Side-chain replacements in a minibinder against a bacterial DUF985 domain-containing protein

The site on this bacterial DUF985 domain-containing protein posed a mixed chemical problem. Prolines, phenylalanines and leucines lay among charged side chains and backbone polar groups, so a binder had to cover nonpolar surface while accommodating polar neighbors. All structures and binding effects described here were computed, and none was checked by experiment.

Target sequence: MMQDLIRQLDLRPHPEGGHYRETLRLPPGSDGRSRMTAILFLLGPGERSHWHRVDAAELWLWHAGAPLTLAIADEPPLRLGANVTAGERPQALVPADAWQAAWAEQGWALVSCVVAPGFDFAGFELAPPDWQPRG

Starting binder, 75 residues: SKYLEELVDLMIENGVIDPGEKEEVYNLIEEMGFTEDALEQLVNRLKKMSPEERKRVLMKVYKRVMFVKYRLENQ

Predicted starting complex, target first:
């Protein structure tokens, strides 16, 4: 199942974990920054998106699979998924400059991650491998 | 890739990496899966930045490269 999704969606290994493909990169504005970027992102069991932050809002949208855990800063983690009556959220917003991480525990999860204004290295920060936010 | 080569050359020119690291850094960035559009936009933005901001951004790229290297060594 997961390998078929990778092939059918033409996903590439993500450097931080999982598989992804950038599906949208709007042209840059006068400042040279894309106005919006989006990726498809697939995380399997034991894979994670390591702690990072970006200088723009990032919207996570769950599409398929198992629930995905999303941690934002020092807040209790939330669950992305389809089961709204059980407290899962189909989408969640990570505010600009908030540390974020995600992982799949119960099975693979397919999401989109949309960043507006678009992802740019000038505003990106990756935490060291053993780093965690303090509560 | 033309833009990937240019990105790595900018890292050398700005003192972020030594020239002897060029091939290793090139290969690691290539594994990160950037599209040509993403590389082009990054390089074009870097060229328009002040030297101080350019080096700061290139250091962020370098940190990502070292994270990829760490993951590969700990597989």
């Amino acid at each position: 199942m997961m390998q078929d999704l990778i092939r059918q969606l033409d996903l590439r290994p993500h450097p931080e974990g999982g598989h992804y493909r950038e599906t949208l990169r709007l042209p840059p504005g006068s400042d040279g920054r894309s106005r919006m970027t989006a990726i498809l992102f697939l995380l399997g069991p034991g894979e994670r998106s390591h702690w990072h932050r970006v200088d723009a809002a990032e919207l996570w949208l769950w599409h398929a699979g198992a629930p995905l855990t999303l941690a934002i800063a020092d807040e209790p983690p939330l669950r992305l998924g389809a089961n709204v009556t059980a407290g899962e959220r189909p989408q969640a917003l990570v505010p600009a400059d908030a540390w974020q991480a995600a992982w799949a525990e119960q099975g693979w999860a397919l999401v989109s991650c949309v960043v507006a204004p678009g992802f740019d290295f000038a505003g990106f920060e990756l935490a060291p491998p053993d780093w965690q936010p303090r509560g | 890739s033309k833009y990937l080569e240019e990105l790595v050359d900018l890292m050398i020119e700005n003192g972020v990496i030594d020239p002897g690291e060029k091939e290793e850094v090139y290969n690691l960035i290539e594994e990160m899966g950037f599209t040509e559009d993403a590389l082009e936009q990054l390089v074009n933005r870097l060229k328009k930045m002040s030297p101080e901001e350019r080096k700061r951004v290139l250091m962020k790229v370098y940190k990502r490269v070292m994270f990829v290297k760490y993951r590969l060594e700990n597989q």

In the starting model, binder helices 3 and 4 made most of the contacts, with help from helix 2 and the following loop. Below, target residues are identified as such, and all others belong to the binder. Each trial was compared with the baseline, the best design up to that point.

Trial 1. E53R+Y70F, both in helix 4, left predicted binding essentially unchanged. Position 53 only grazed target Ala122 with either charge. Phe70 lost the tyrosine's packing against target Pro129, and Arg56 lost its hydrogen bond to the backbone of target Ala122, suggesting that these contacts contributed little. The starting design remained the baseline.

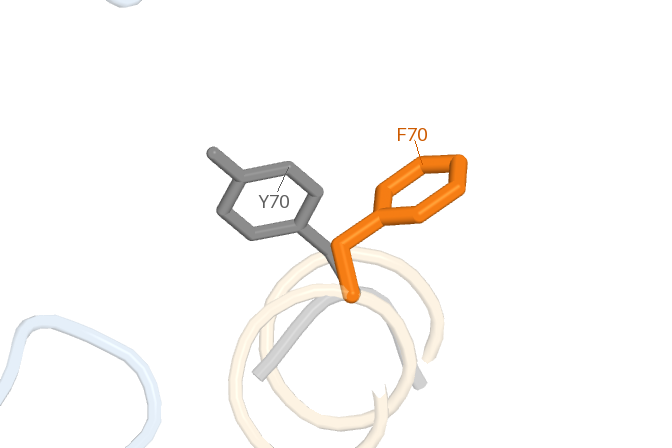
Y70F, with the old binder laid onto the new pose, the old side chain gray and the new one orange; target residues, blue in other close-ups, are too distant to be drawn. The close-ups each come from a single predicted structure, whose polar contacts are dashed; the text follows the consensus of the predictions, so the two can differ.

Trial 2. L42Y+R45K+F67I was computed to be about neutral and was not kept. In helix 3, Tyr42 added hydrogen bonds to target Arg25 and the backbone of target Phe119, while Lys45 retained only the salt bridge to target Asp120. In helix 4, Ile67 covered less of the target than phenylalanine had. Gains and losses may have canceled.

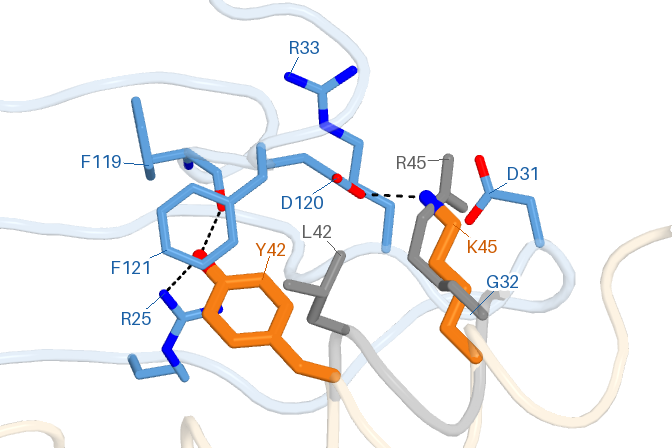
R45K and L42Y with target Arg25, Asp31, Phe119, Asp120 and Phe121.

Trial 3. With M49Q+F67W+R71N, predicted binding was about the same, and the baseline stood. Loop residue 49 lost a marginal contact, and Trp67 lay against the same target residues as Phe67. In helix 4, Asn71 gave up the arginine's hydrogen bonds to the backbone of target His14 and Pro15, without evident net cost in this combination.

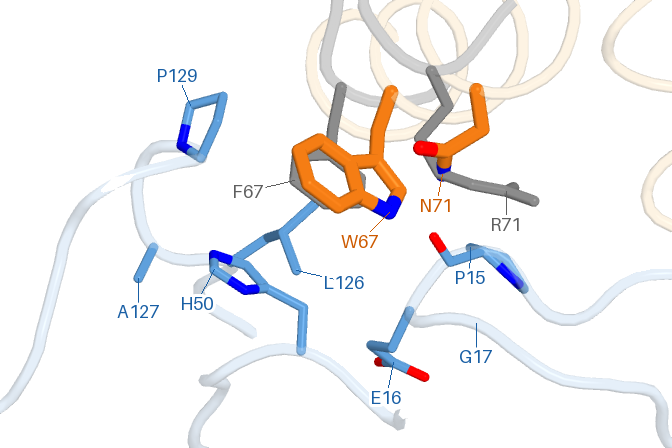
F67W and R71N with target Pro15, Glu16, His50, Leu126 and Pro129.

Trial 4. M32G+R45I+K63E was expected to be a weaker binder and was discarded. The complex could not be modeled reliably, so its contacts were unknown. In the baseline, Met32 of helix 2 had rested on target Pro15, and Arg45 had paired with target Asp120. Removing these side chains was a plausible cause, and glycine could also have destabilized the helix.

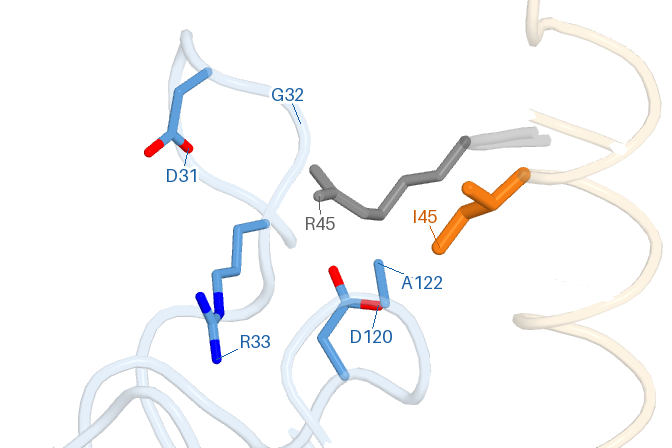
R45I with target Asp31, Gly32, Arg33 and Asp120.

Trial 5. R64Y+F67L, in helix 4, greatly improved predicted binding and became the baseline. Tyr64 lost the arginine's salt bridge to target Glu16 but still packed against target Pro15, Phe121 and Phe124, a nonpolar patch that probably suited an aromatic ring better than a charge. Leu67 exchanged the phenylalanine's contacts for target Pro15, and Leu72 reached target Pro13. Neither replacement was tested alone.

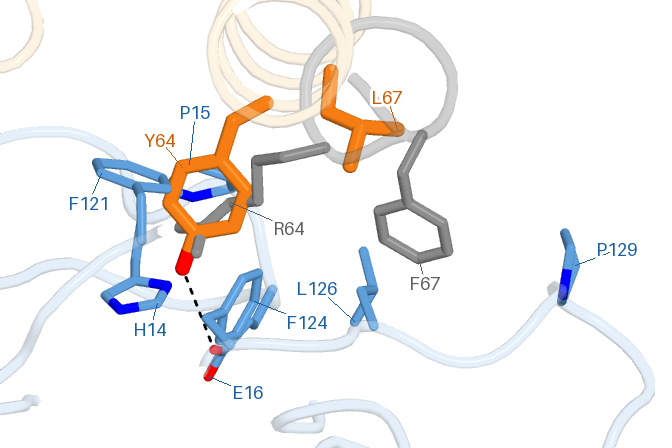
R64Y and F67L with target Pro15, Glu16, Phe121, Phe124 and Leu126.

Trial 6. Q41W+R71L was computed to be strongly unfavorable. No dependable binding geometry emerged. In the baseline, Gln41 of helix 3 had hydrogen-bonded to target Arg25, while Arg71 had bonded to the backbone of target His14 and paired with target Glu47. Loss of these polar interactions may have contributed.

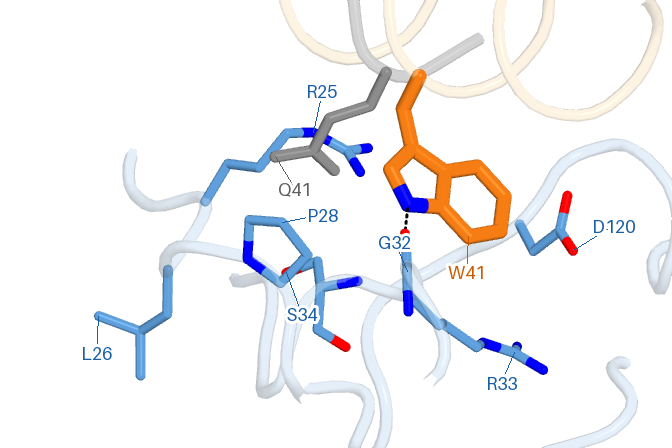
Q41W with target Arg25, Pro28, Ser34 and Asp120.

Trial 7. R45K+R71S greatly reduced predicted binding. Lys45 kept the salt bridge to target Asp120 but released the target loop from Asp31 to Arg33, and Ser71 made no lasting contact. R45K and a short residue at 71 had been tolerated separately in trials 2 and 3, so their cost appeared to depend on the rest of the design.

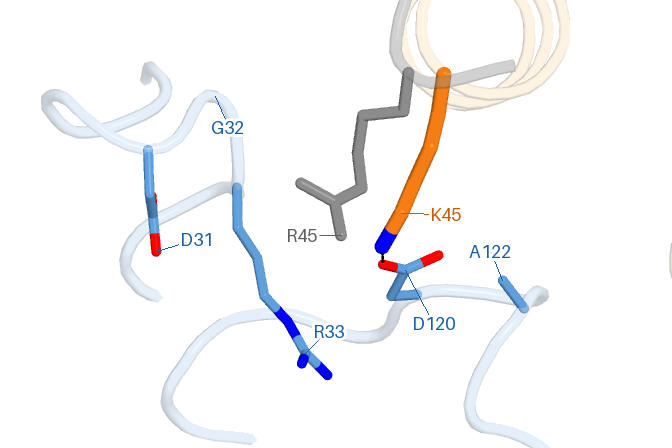
R45K with target Asp31, Gly32, Arg33 and Asp120.

Trial 8. R45H+K60N was expected to be a much weaker binder. His45 hydrogen-bonded to target Asp120 but lost the salt bridge and the contacts with target Asp31 to Arg33. In helix 4, Asn60 lacked the lysine's hydrogen bonds to the backbone of target Ala122 and Phe124. Both positions may have favored the reach of a long, cationic side chain.

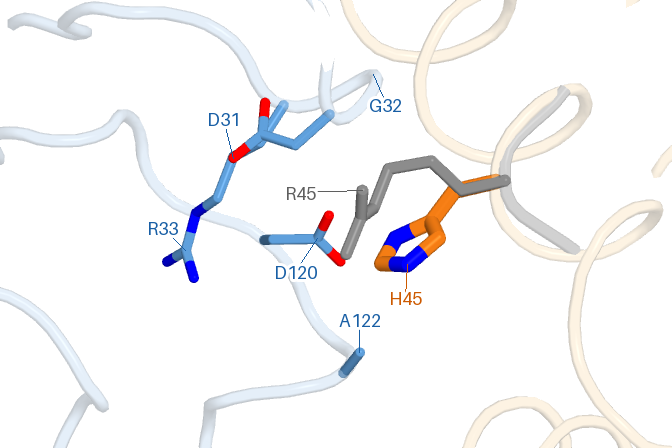
R45H with target Asp31, Arg33, Asp120 and Ala122.

Trial 9. For E31Y+F34L+L67M, predicted binding was reduced. Tyr31 in helix 2 gained packing against target Pro13, and Met67 added target Leu126. However, loop residue 34 no longer reached target Phe121, and Met32 left target Pro15. The new contacts apparently did not compensate.

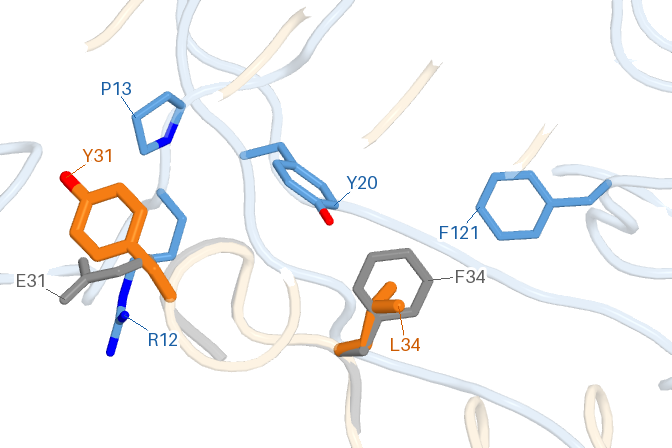
E31Y and F34L with target Arg12, Pro13, Tyr20 and Phe121.

Trial 10. K22R+R56K+Y64H was computed to be unfavorable. Positions 22 (helix 2) and 56 (helix 4) had little or no target contact. His64 kept the tyrosine's packing partners, but Leu42 and Val61 lost target Phe121, and Arg45 approached the like charge of target Arg33. The smaller, more polar ring may have fitted the patch less well.

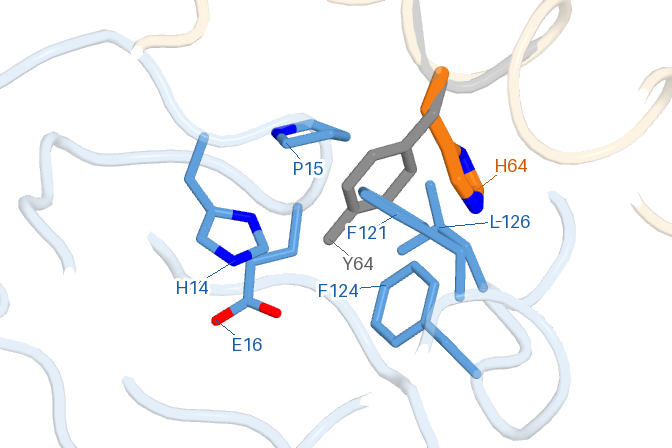
Y64H with target Pro15, Phe121 and Phe124.

Trial 11. E30V+A38F+L67F was expected to be a weaker binder. Position 30 in helix 2 remained marginal. Phe38 in helix 3 added contacts with target Phe119 and Phe121, whereas Phe67 left target Pro15 for target His50 and Leu126, and Leu72 lost target Pro13. Bulk at 38 or the reversion at 67 could have been responsible.

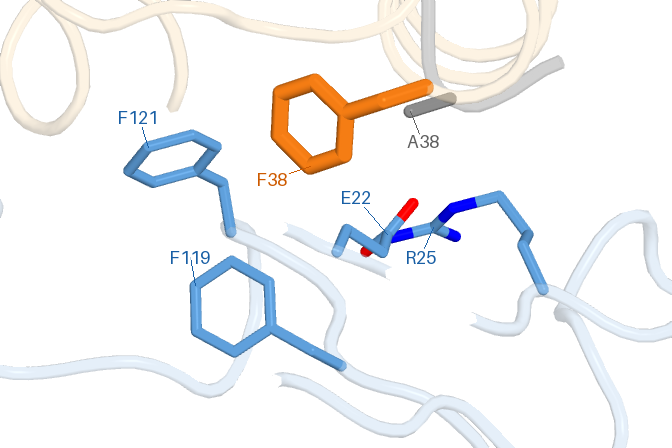
A38F with target Glu22, Arg25, Phe119 and Phe121.

Trial 12. Y64L+V68M+L72F, all in helix 4, reduced predicted binding. Leu64 and Phe72 kept their predecessors' partners, and Met68 extended from target Pro15 to target Pro13 and His14. Elsewhere, Met32 and Leu42 lost their packing, and Arg45 its bond to the backbone of target Asp31, suggesting that the binder had shifted.

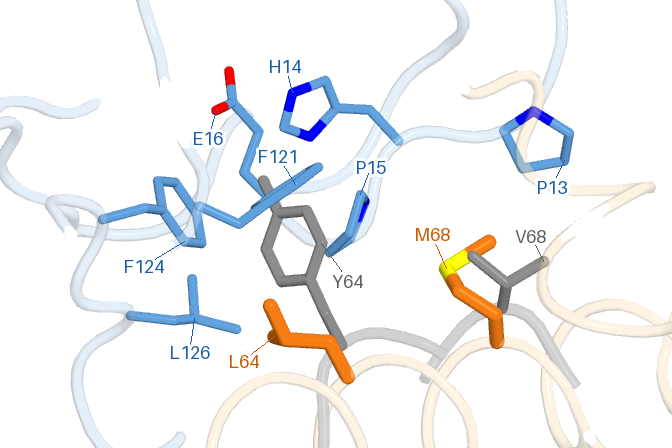
Y64L and V68M with target Pro13, His14, Pro15, Phe121 and Phe124.

Trial 13. L42W+Y64K+L67V was computed to be highly unfavorable. Trp42 spread over target Phe119 to Phe121, but the shorter Val67 scarcely reached target Pro15. Lys64 restored the salt bridge to target Glu16 seen with arginine. As in trial 5, tyrosine and leucine seemed worth more than this ion pair, although Trp42 could also have contributed.

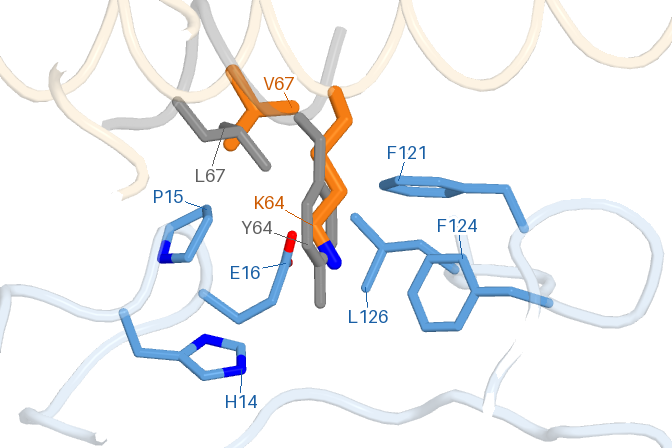
Y64K and L67V with target Pro15, Glu16, Phe121, Phe124 and Leu126.

Trial 14. V25T+K63L+V68M was expected to be a stronger binder and was carried forward as the baseline. Position 25 in helix 2 stayed clear of the target. In helix 4, Leu63 met target Leu126 where lysine had made no stable contact, and Met68 lay on target Pro13 rather than Pro15. Glu31 also gained a salt bridge to target Arg12, and Tyr64 reached target His14. The added nonpolar contact probably helped, but no replacement was isolated.

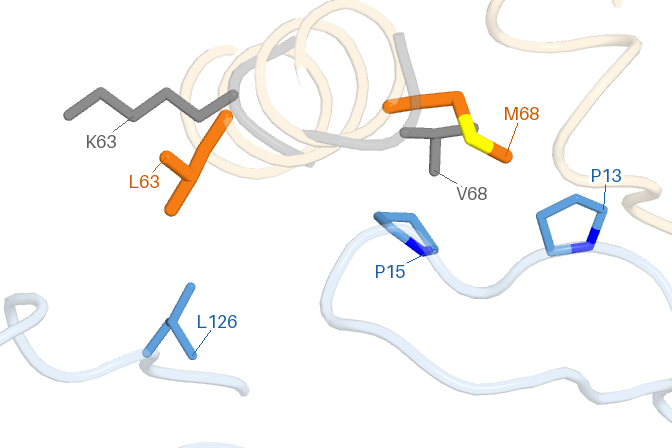
V68M and K63L with target Pro13, Pro15 and Leu126.

Trial 15. With T35N+V61Y+M68W, predicted binding was sharply reduced. Loop residue Asn35 still hydrogen-bonded to target Glu22, and Tyr61 and Trp68 in helix 4 kept target Phe121 and Pro13, respectively. Although Gln41 gained contacts, Glu31 lost its salt bridge and Met32 lost target Pro15 and Tyr20. The larger rings may have displaced helix 2.

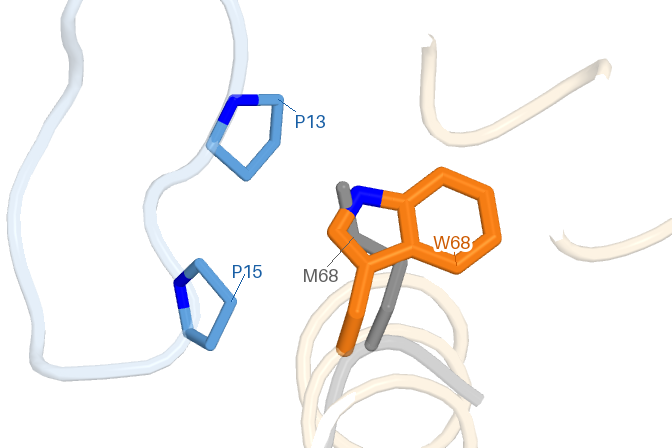
M68W with target Pro13 and Pro15.

Trial 16. A38F+V61L was computed to be strongly unfavorable. Phe38 added target Phe119, and Leu61 stayed against target Phe121. Phe34, however, lost that ring, and Arg45 lost target Asp31 and Gly32. Together with trials 11 and 15, this suggested little room for larger side chains at 38 and 61.

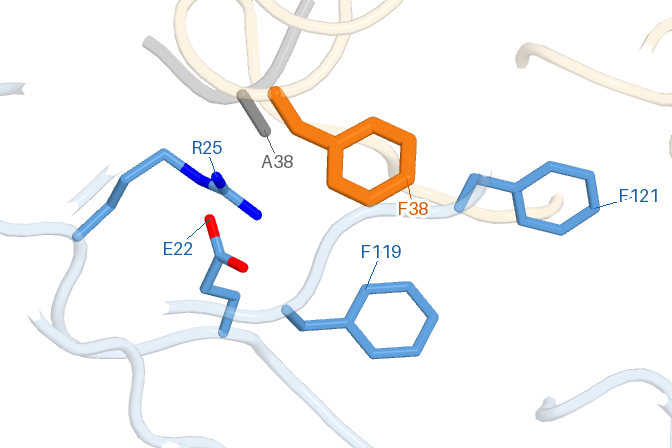
A38F with target Glu22, Arg25, Phe119 and Phe121.

Trial 17. E31D+M32L+Y64V was expected to be a far weaker binder. Leu32 preserved the methionine's contacts, but binder Asp31 lost both the salt bridge and the backbone hydrogen bond to target Arg12. Val64 still touched the nonpolar patch but lost target His14 and Glu16, including the hydrogen bond that Tyr64 made to the latter in this baseline. Both shortened side chains plausibly lacked reach.

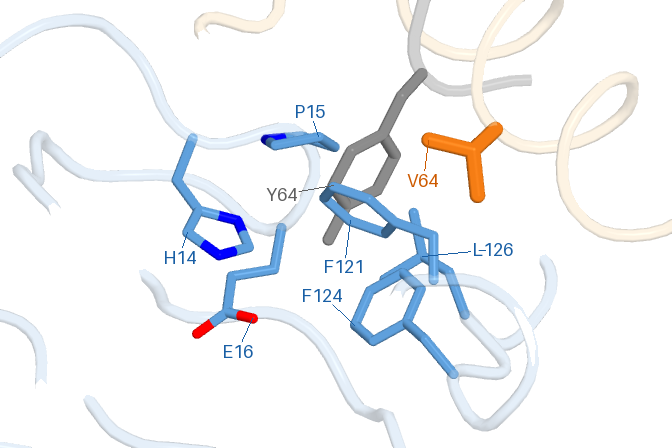
Y64V with target His14, Pro15, Glu16, Phe121 and Phe124.

Trial 18. L42E+E53K+V57T was computed to be favorable and became the baseline. Glu42 kept packing against target Phe121, hydrogen-bonded to its backbone and also touched target Asp120. In helix 4, Thr57 retained the valine's contacts with target Phe121 and Ala122, and Lys53 remained peripheral. The new hydrogen bond may have helped, but the contacts explained the gain only partly, since Glu42 lay beside an acid and Arg45 neared the charge of target Arg33.

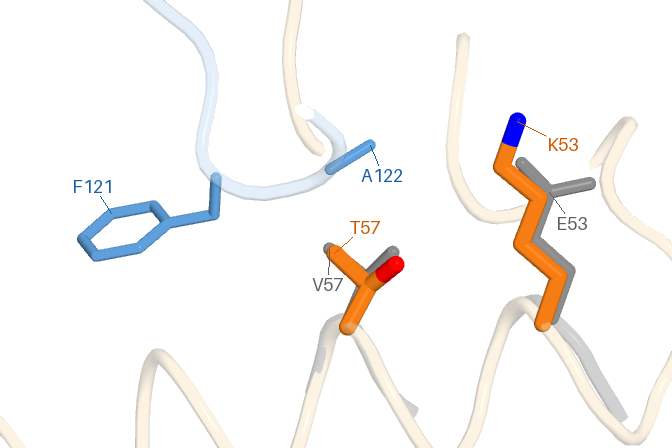
V57T and E53K with target Phe121 and Ala122.

Trial 19. Q41M+K60L+L67F greatly reduced predicted binding. Met41 packed more widely but could not keep the hydrogen bond to target Arg25, and Leu60 forfeited those to the backbone of target Phe121, Ala122 and Phe124. Phe67 again left target Pro15, and Tyr64 lost its bond to target Glu16. Extra nonpolar surface seemed a poor substitute for these interactions.

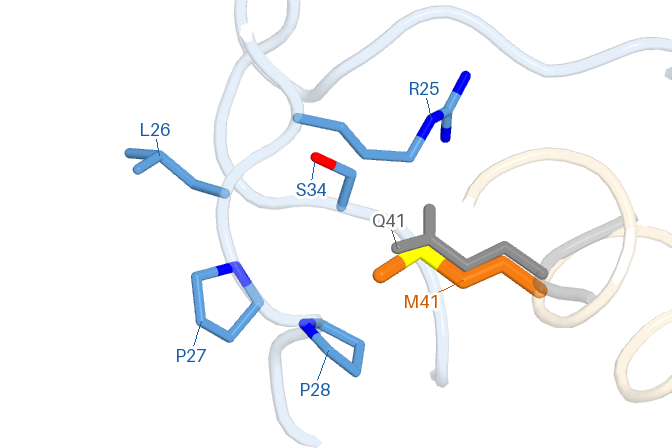
Q41M with target Arg25, Pro27, Pro28 and Ser34.

The best design overall came from trial 18 and carried V25T+L42E+E53K+V57T+K63L+R64Y+F67L+V68M, accumulated in trials 5, 14 and 18. It was expected to be a much stronger binder than the starting design, and its interface was modeled with confidence.

Final binder: SKYLEELVDLMIENGVIDPGEKEETYNLIEEMGFTEDALEQEVNRLKKMSPEKRKRTLMKVYLYVMLMKYRLENQ

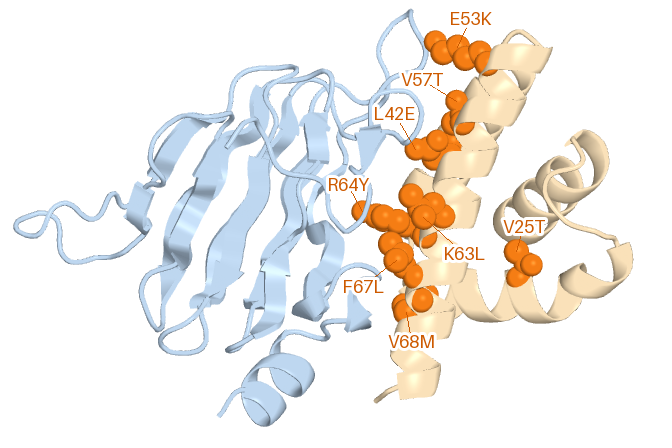
The final complex, with the target pale blue, the binder pale orange and side chains that differ from the start as orange spheres.

The predictions favored a closely fitted nonpolar center. Tyr64 spanned target Pro15, Phe121 and Phe124 while hydrogen-bonding to target Glu16, and Phe34 and Val61 also covered target Phe121. Medium-sized nonpolar side chains suited the adjoining surface: Met32 and Leu67 on target Pro15, Met68 on target Pro13 and Leu63 on target Leu126. Around this center, the models favored long polar side chains, with Lys60, Arg71 and Glu42 bonding to target backbone, Gln41 to target Arg25, and Arg45 and Glu31 pairing with target Asp120 and Arg12, respectively.

Because replacements were always combined, these preferences were inferences. The predictions generally argued against replacing Tyr64, enlarging residues 38 or 61, returning to phenylalanine at 67, or trading the polar contacts at 31, 41, 45, 60 and 71 for shorter or nonpolar side chains.